The target is a tetratricopeptide repeat protein from Bdelloidea.

Target sequence: MGEHSKALLSLEKALEIIQKNHPSNHPLLANSYNNIGLVYDDMEEYSKALSCFEHALDIWQRALPPTHPDIKDVKKNIEIIKEKIITNS

Starting minibinder sequence: MSEEERRIQRIIDAIRRQLGQAAEDVEKLDRLRAAASPGSPEAREARELASFLTDYFNYALLAVEYLSERGAPPGELEELRRRIEELKSRA

Computed backbone of the complex, before any changes:
Amino acid sequence: MGEHSKALLSLEKALEIIQKNHPSNHPLLANSYNNIGLVYDDMEEYSKALSCFEHALDIWQRALPPTHPDIKDVKKNIEIIKEKIITNS
Amino acid sequence: MSEEERRIQRIIDAIRRQLGQAAEDVEKLDRLRAAASPGSPEAREARELASFLTDYFNYALLAVEYLSERGAPPGELEELRRRIEELKSRA
């Protein structure tokens, strides 16, 4: 279960701070969204994971060519998580 | 390796790779500070980048704490924490 770990809640606040205080196009912000998406997937919070991966994709699509490995990897994560949402809805 | 261990390792590997990218930004910060004079564009850019990196490294330390709660290998977590703190001290 472990959905409400203290570390997860703190991590969510830290991401919010970055998002509110800094430009939305910084590549490390996309990396942060992708990482917390993996964390949400680990916690079986699939809808939250999807939202994070889509945010990362949006940032990377504006900054990187469409063939970039980060774009390919996050699109794969999105497809995987969409399947998990379907099988767990 | 179990599926849980694989998921945890993916998070560890992602953080490790991204610290390489963050180290490049810390080197950029060093160059901006070396070029800066009071009120210059380089000084403003340095302050903005330093502020971002500080918030990012605080986020990264919390991600390491999450991994600790999940039982990730302590040696790998200590390595990540040490690297993050070294980079943060330069920001």

All structures and outcomes here are computed predictions, and none has been confirmed by experiment.

## Trial 1: binder position 53

Does L53->F bring about stronger predicted binding than that of the starting design?

Result: No; predicted binding is about the same. On the binder's second helix, L53 only grazes target L28. The larger phenylalanine rests against it, and binder D55 gains a hydrogen bond to target N21, but neither brings a clear benefit. The starting design remains the incumbent, the best design so far and the basis for the next trial.

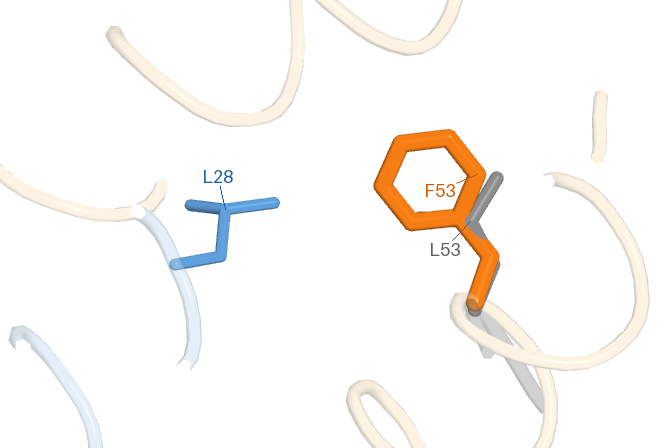
L53->F beside target L28, with the old side chain in gray, the new one in orange and target residues in blue. Dashes in these pictures mark polar contacts in a single prediction; the text goes by what most predictions agree on, which may be fewer bonds.

## Trial 2: binder positions 51 and 65

How would binding to the target shift if the binder took on S51->P/E65->M?

Result: It would probably not shift, and neither mutation is kept. Both sit on the second helix. Proline, like serine, hardly reaches target H22. Methionine settles against target A7, which the glutamate only brushed, and binder Y59 gains a hydrogen bond to the backbone of target I36. Any separate effects are small or cancel out.

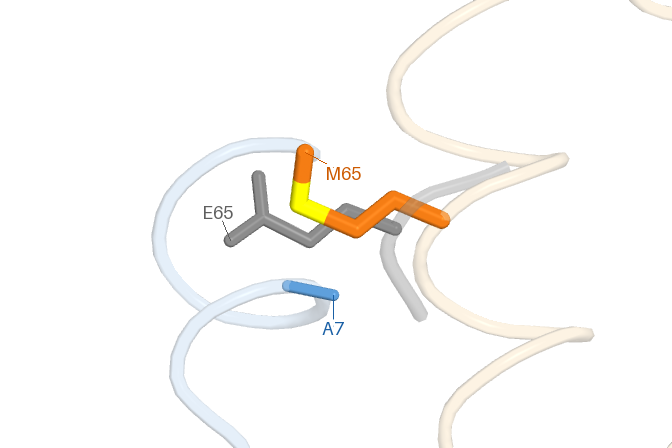
E65->M shown with target A7.

## Trial 3: binder position 69

Evaluate E69->S: better binder, worse binder, or equivalent?

Result: Better binder, as predicted, and the new incumbent. Near the end of the second helix, E69 hydrogen-bonds to target S5 and lies against target A7. Serine instead nestles against target E3 and H4, and binder R70 also comes into contact with H4. A small, uncharged side chain may let the helix sit closer here, while removing a negative charge near the acidic E3.

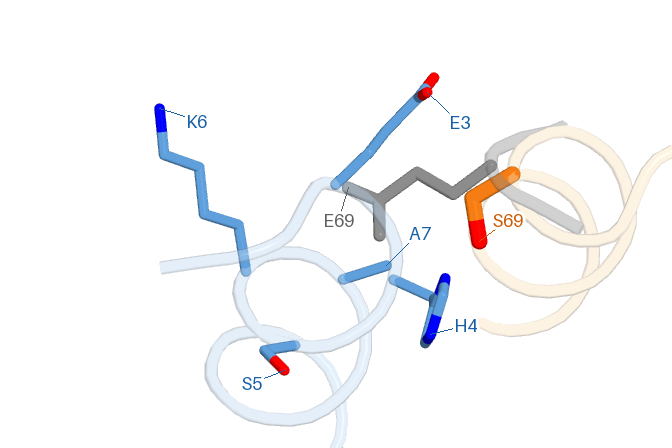
E69->S among target residues E3 to A7.

## Trial 4: binder positions 18 and 65

Is the Q18->F/E65->R variant predicted to be the better binder here?

Result: No, predicted far worse, and it is dropped. Q18, on the first helix, lies against target N31 and hydrogen-bonds to target N35, whereas binder E65 has no consistent partner. The variant cannot be placed reliably on the target, so its contacts are unknown. A bulky ring unable to form that hydrogen bond is a plausible cause, but the arginine cannot be ruled out.

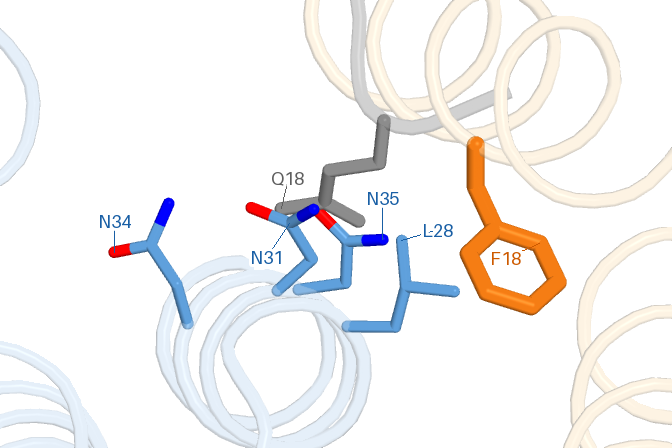
Q18->F shown with target L28, N31, N34 and N35.

## Trial 5: binder position 17

Does R17->E hurt the binder's predicted binding?

Result: Yes, it hurts predicted binding, so the arginine stays. From the first helix, R17 forms a salt bridge with target D70. Glutamate puts a negative charge beside that same aspartate, probably turning attraction into repulsion.

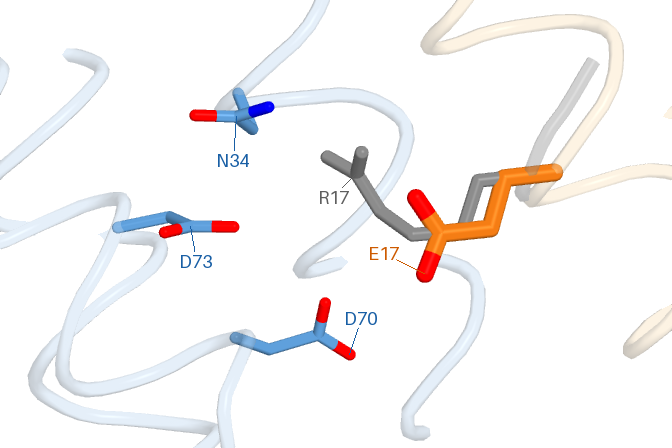
R17->E near target N34, D70 and D73.

## Trial 6: binder position 51

Does S51->I bring about stronger predicted binding than that of the incumbent?

Result: No, predicted binding weakens, and the serine stays. S51 makes only glancing contact with target H22, while isoleucine presses against it. The contacts do not explain the loss, but they show that touching more of the target need not help.

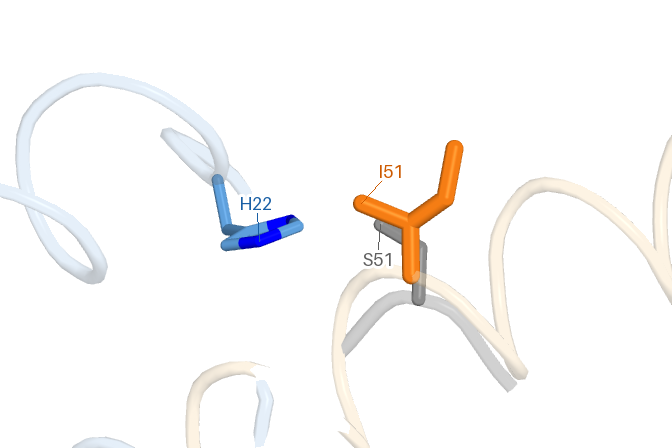
S51->I beside target H22.

## Trial 7: binder position 69

How would binding shift if the binder took on S69->N?

Result: It would likely weaken, so the serine is retained. Asparagine gives up the close fit against target E3 and H4 and only skims target A7. Like the original glutamate, it may be too large to tuck into this spot.

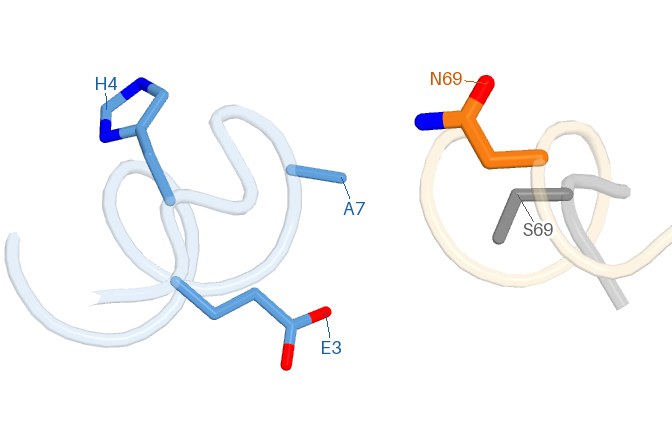
S69->N shown with target E3, H4 and A7.

## Trial 8: binder position 18

Evaluate Q18->N: better binder, worse binder, or equivalent?

Result: Better binder in the prediction, and it becomes the incumbent, carrying S69 with it. Asparagine keeps the glutamine's contact with target N31 and its hydrogen bond to target N35. With the same partners, the reason for the gain is uncertain. The shorter amide may simply fit this polar patch with less flexibility to lose.

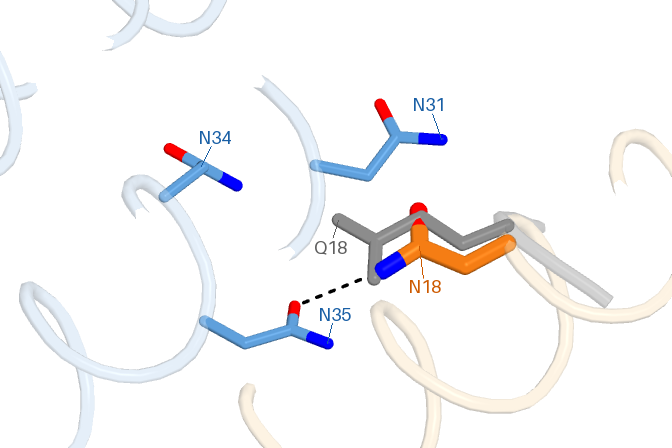
Q18->N facing target N31, N34 and N35.

## Trial 9: binder position 7

Is the R7->L variant predicted to be the better binder here?

Result: No, predicted worse, and it is set aside. Early in the first helix, R7 forms a salt bridge with target D42. Leucine touches target D41 and D42 but offers these acids no opposite charge, which likely accounts for the loss. Farther away, binder D55 loses contact with target I17, and binder Y59 with target L15.

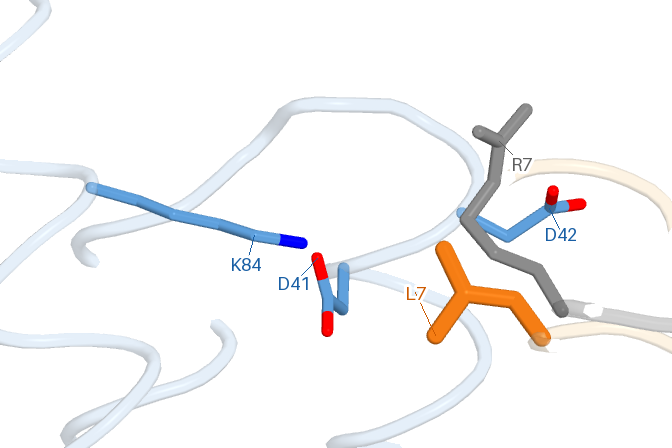
R7->L near target D41, D42 and K84.

## Trial 10: binder positions 52 and 62

Does F52->A/L62->I hurt the binder's predicted binding?

Result: Yes, it hurts predicted binding badly, and both are rejected. On the second helix, the F52 ring lies among target I18, H22, H26 and L28. Alanine reaches only target H26 and L29, while isoleucine at 62 keeps the leucine's partners, target S10 and L11. Binder A22 and Y56 also lose target L28, although binder L53 picks it up. Removing the ring is the likelier cause, but the mutations are not tested separately.

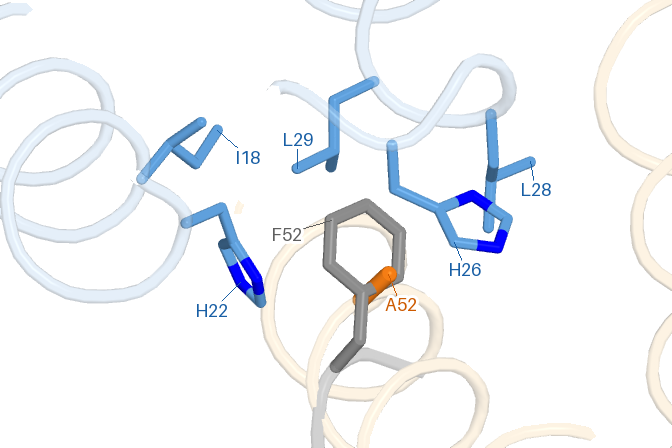
F52->A amid target I18, H22, H26, L28 and L29.

## Trial 11: binder position 70

Does R70->Q bring about stronger predicted binding than that of the incumbent?

Result: No, predicted binding weakens sharply, so R70 stays. At the end of the second helix, this arginine rests against target H4 and forms a salt bridge with target D42. Glutamine stays against H4 and hydrogen-bonds to it, but the bridge is gone. Other contacts rearrange: binder N18 switches its hydrogen bond from target N35 to N31, and binder Y66 leaves target M43. The charge pair may hold this end of the binder in place.

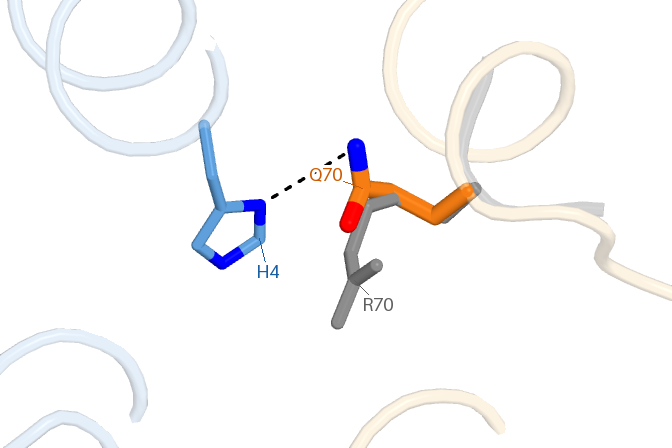
R70->Q beside target H4, with the old binder laid onto the new pose.

## Trial 12: binder position 70

How would binding shift if the binder took on R70->T?

Result: It would likely weaken greatly, and the incumbent stands. Threonine still touches target H4 but is short and uncharged. As with glutamine, the salt bridge to target D42 disappears and binder Y66 loses target M43. Contact with H4 alone appears insufficient at this position.

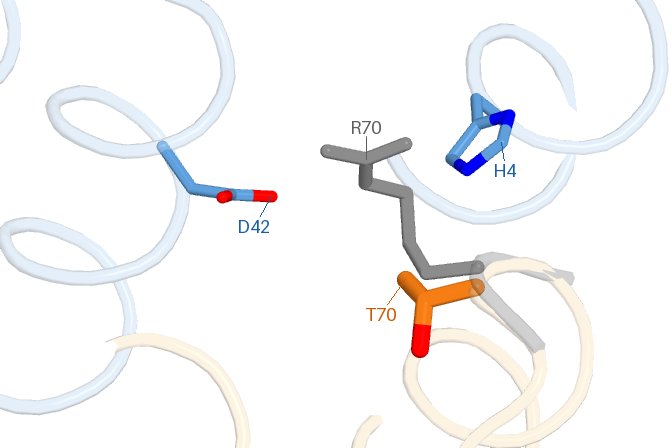
R70->T shown with target H4 and D42.

## Trial 13: binder position 59

Evaluate Y59->S: better binder, worse binder, or equivalent?

Result: Worse binder, by prediction, so the tyrosine is kept. From the middle of the second helix, Y59 fits among target L11, A14, L15, I18 and S32 and hydrogen-bonds to the backbone of target S32 and I36. Serine also has a hydroxyl, but it loses those bonds and scarcely reaches the surrounding residues. This largely hydrophobic pocket seems to need the ring both to fill it and to carry the hydroxyl far enough in.

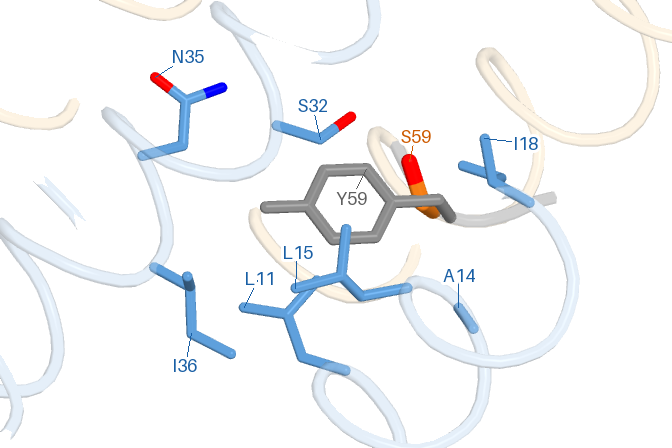
Y59->S facing target L11, A14, L15, I18, S32, N35 and I36.

## Trial 14: binder positions 10 and 22

Is the R10->S/A22->Y variant predicted to be the better binder here?

Result: No, predicted much worse, and neither first-helix mutation is adopted. Serine loses the arginine's hydrogen bond to target N77 and merely brushes target L38. Tyrosine keeps the alanine's contact with target L28 and adds a hydrogen bond to its backbone. However, binder F52 loses target I18, and binder D55 loses target I17 and H22. The new ring may push the second helix out of place, though the missing arginine could matter too.

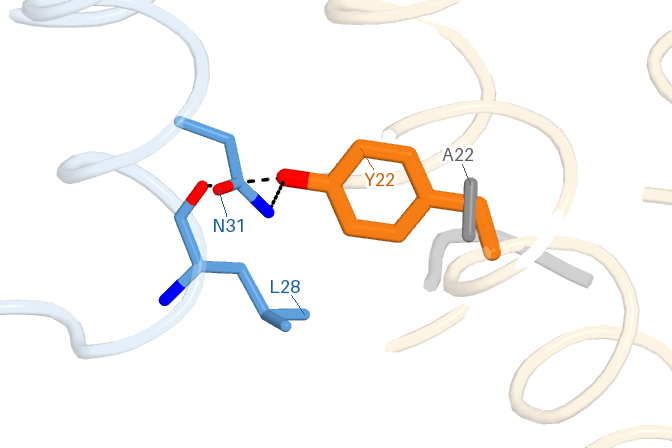
A22->Y beside target L28 and N31.

## Trial 15: binder position 65

Does E65->I hurt the binder's predicted binding?

Result: No, predicted binding is essentially unchanged, and the incumbent keeps E65. Glutamate and isoleucine both just graze target A7, and a new contact between binder Q21 and target L28 makes no evident difference. Position 65 appears to lie at the margin of the interface.

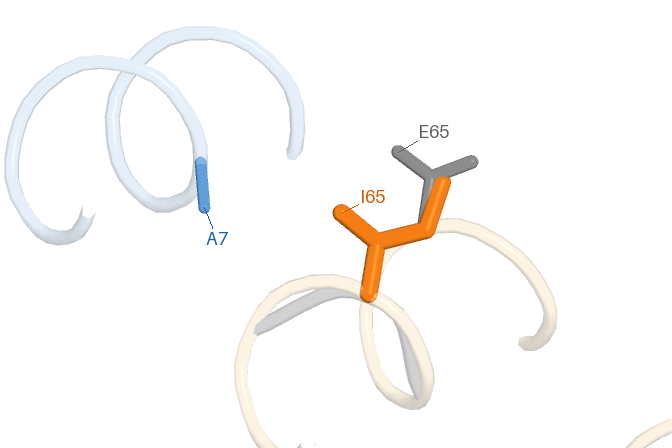
E65->I near target A7.

## Trial 16: binder position 25

Does D25->Y bring about stronger predicted binding than that of the incumbent?

Result: No; predicted binding roughly matches it, so D25 remains. This first-helix aspartate is in faint contact with target H26 and L28, and tyrosine lies more fully against L28. As in trial 1, an extra ring there earns nothing clear. Binder D55 loses target I17 here too, which suggests that this contact alone does not explain the earlier setbacks.

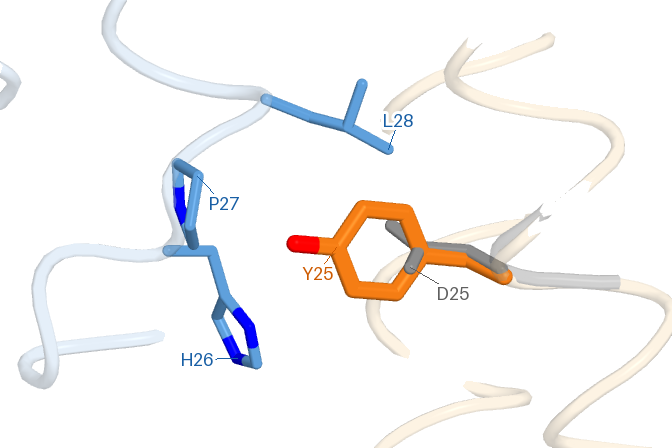
D25->Y shown with target H26, P27 and L28.

## Trial 17: binder positions 21 and 69

How would binding shift if the binder took on Q21->D/S69->T?

Result: It would probably strengthen, and the variant becomes the incumbent. On the first helix, Q21 hydrogen-bonds to target N31 and D70. Aspartate keeps the bond to N31 but brings a like charge close to D70, and binder N18 loses its bond to target N35. Threonine preserves the serine's fit against target E3 and H4, including side-chain and backbone hydrogen bonds to H4. Its extra methyl group might improve that fit, but the contacts do not explain the gain, and neither mutation can be credited alone.

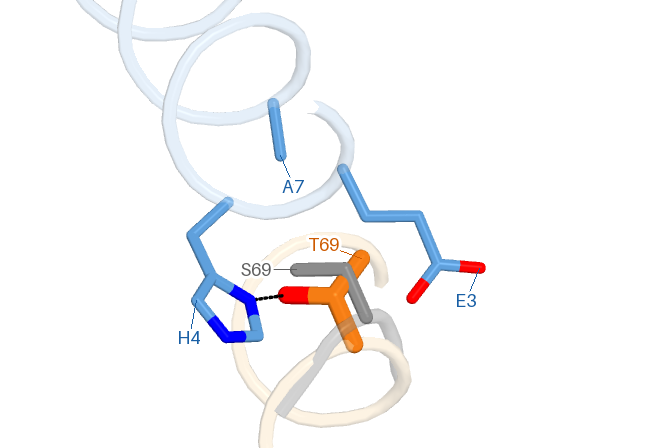
S69->T beside target E3, H4 and A7.

## Trial 18: binder positions 14 and 70

Evaluate A14->F/R70->H: better binder, worse binder, or equivalent?

Result: A far worse binder in the prediction, and it is discarded. On the first helix, A14 lightly touches target N34, N35 and L38. Phenylalanine presses against target N31, N34, N35 and W60, possibly crowding a mostly polar surface. Histidine keeps contact with target H4 but replaces the salt bridge to target D42 with a hydrogen bond. The loss agrees with the other replacements of R70, although the ring may contribute.

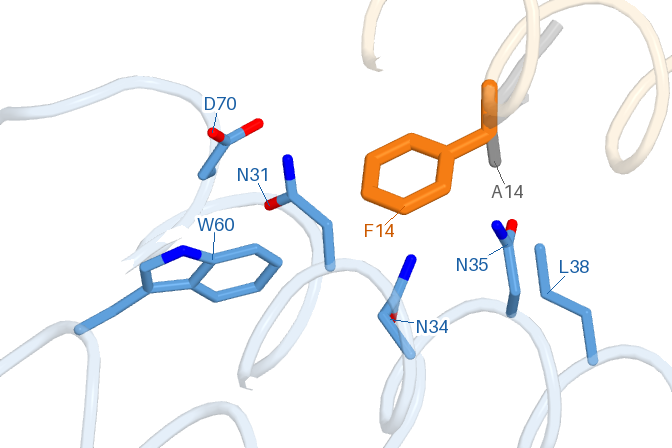
A14->F among target N31, N34, N35, L38, W60 and D70.

## Trial 19: binder positions 52 and 56

Is the F52->S/Y56->W variant predicted to be the better binder here?

Result: No, predicted far worse, and the incumbent is unchanged. Serine touches and hydrogen-bonds to target H22 but abandons the phenylalanine's contacts with target I18, H26, L28 and L29. One helical turn away, tryptophan meets only target L28, as the tyrosine did. New hydrogen bonds from binder N18 to target N35 and binder D55 to target N21 do not compensate. Together with trial 10, this points to the F52 ring, though neither trial isolates it.

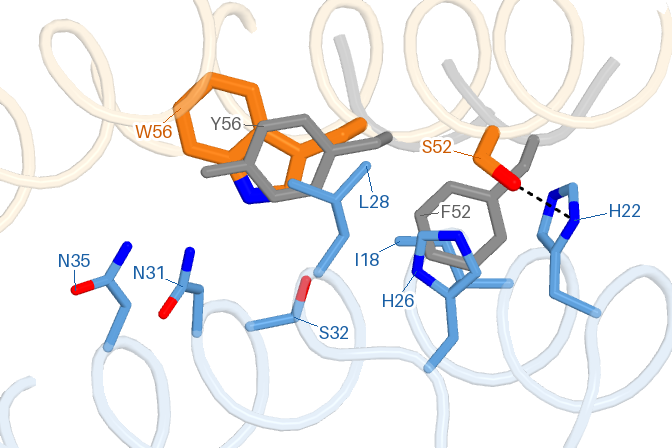
F52->S/Y56->W shown with target I18, H22, H26, L28, N31, S32 and N35.

## The overall best design

The best design comes from trial 17 and differs from the start by Q18->N/Q21->D/E69->T. It is predicted to bind far better than the starting design, with a confidently modelled interface.

Final sequence: MSEEERRIQRIIDAIRRNLGDAAEDVEKLDRLRAAASPGSPEAREARELASFLTDYFNYALLAVEYLSTRGAPPGELEELRRRIEELKSRA

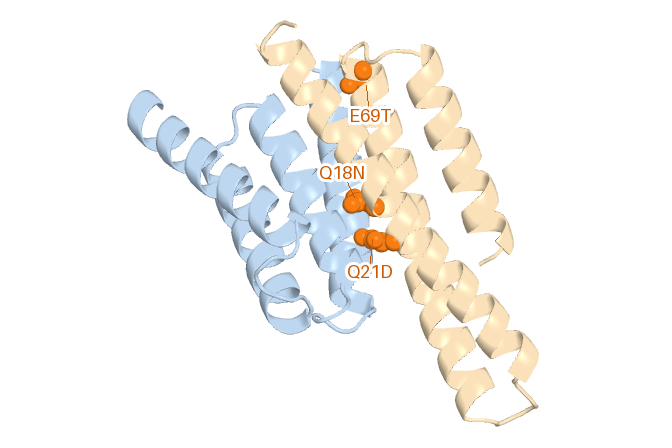
The whole final complex, with the target in pale blue, the binder in pale orange and the side chains that differ from the start as orange spheres.

## What this target wants from a binder

The predictions favor arginines facing the target's acids: binder R70 and R7 at target D42, and binder R17 at target D70 and D73. R70 looks especially sensitive. Binder R10 also pairs with target D41 in the final model, though it is never changed alone.

They favor large aromatic side chains on the second helix, with Y59 in the pocket between target L11 and S32 and, less directly shown, F52 among target I18, H22 and L28. Binder I11, A22, Y56, L62 and Y66 supply further packing, but their individual contributions are untested.

They also favor compact polar residues: asparagine at binder position 18 beside target N31, and serine or threonine at 69 against target E3 and H4. Binder D21 is supported only in combination with T69.

The predictions argue against removing those salt bridges, shrinking the aromatic anchors, or placing glutamate or asparagine at 69. Rings at binder positions 14, 18 and 22 are suspect, although each comes with a second mutation. Added hydrophobic contact at the margins brings no clear predicted benefit at binder positions 25, 53 and 65, and isoleucine at 51 weakens predicted binding.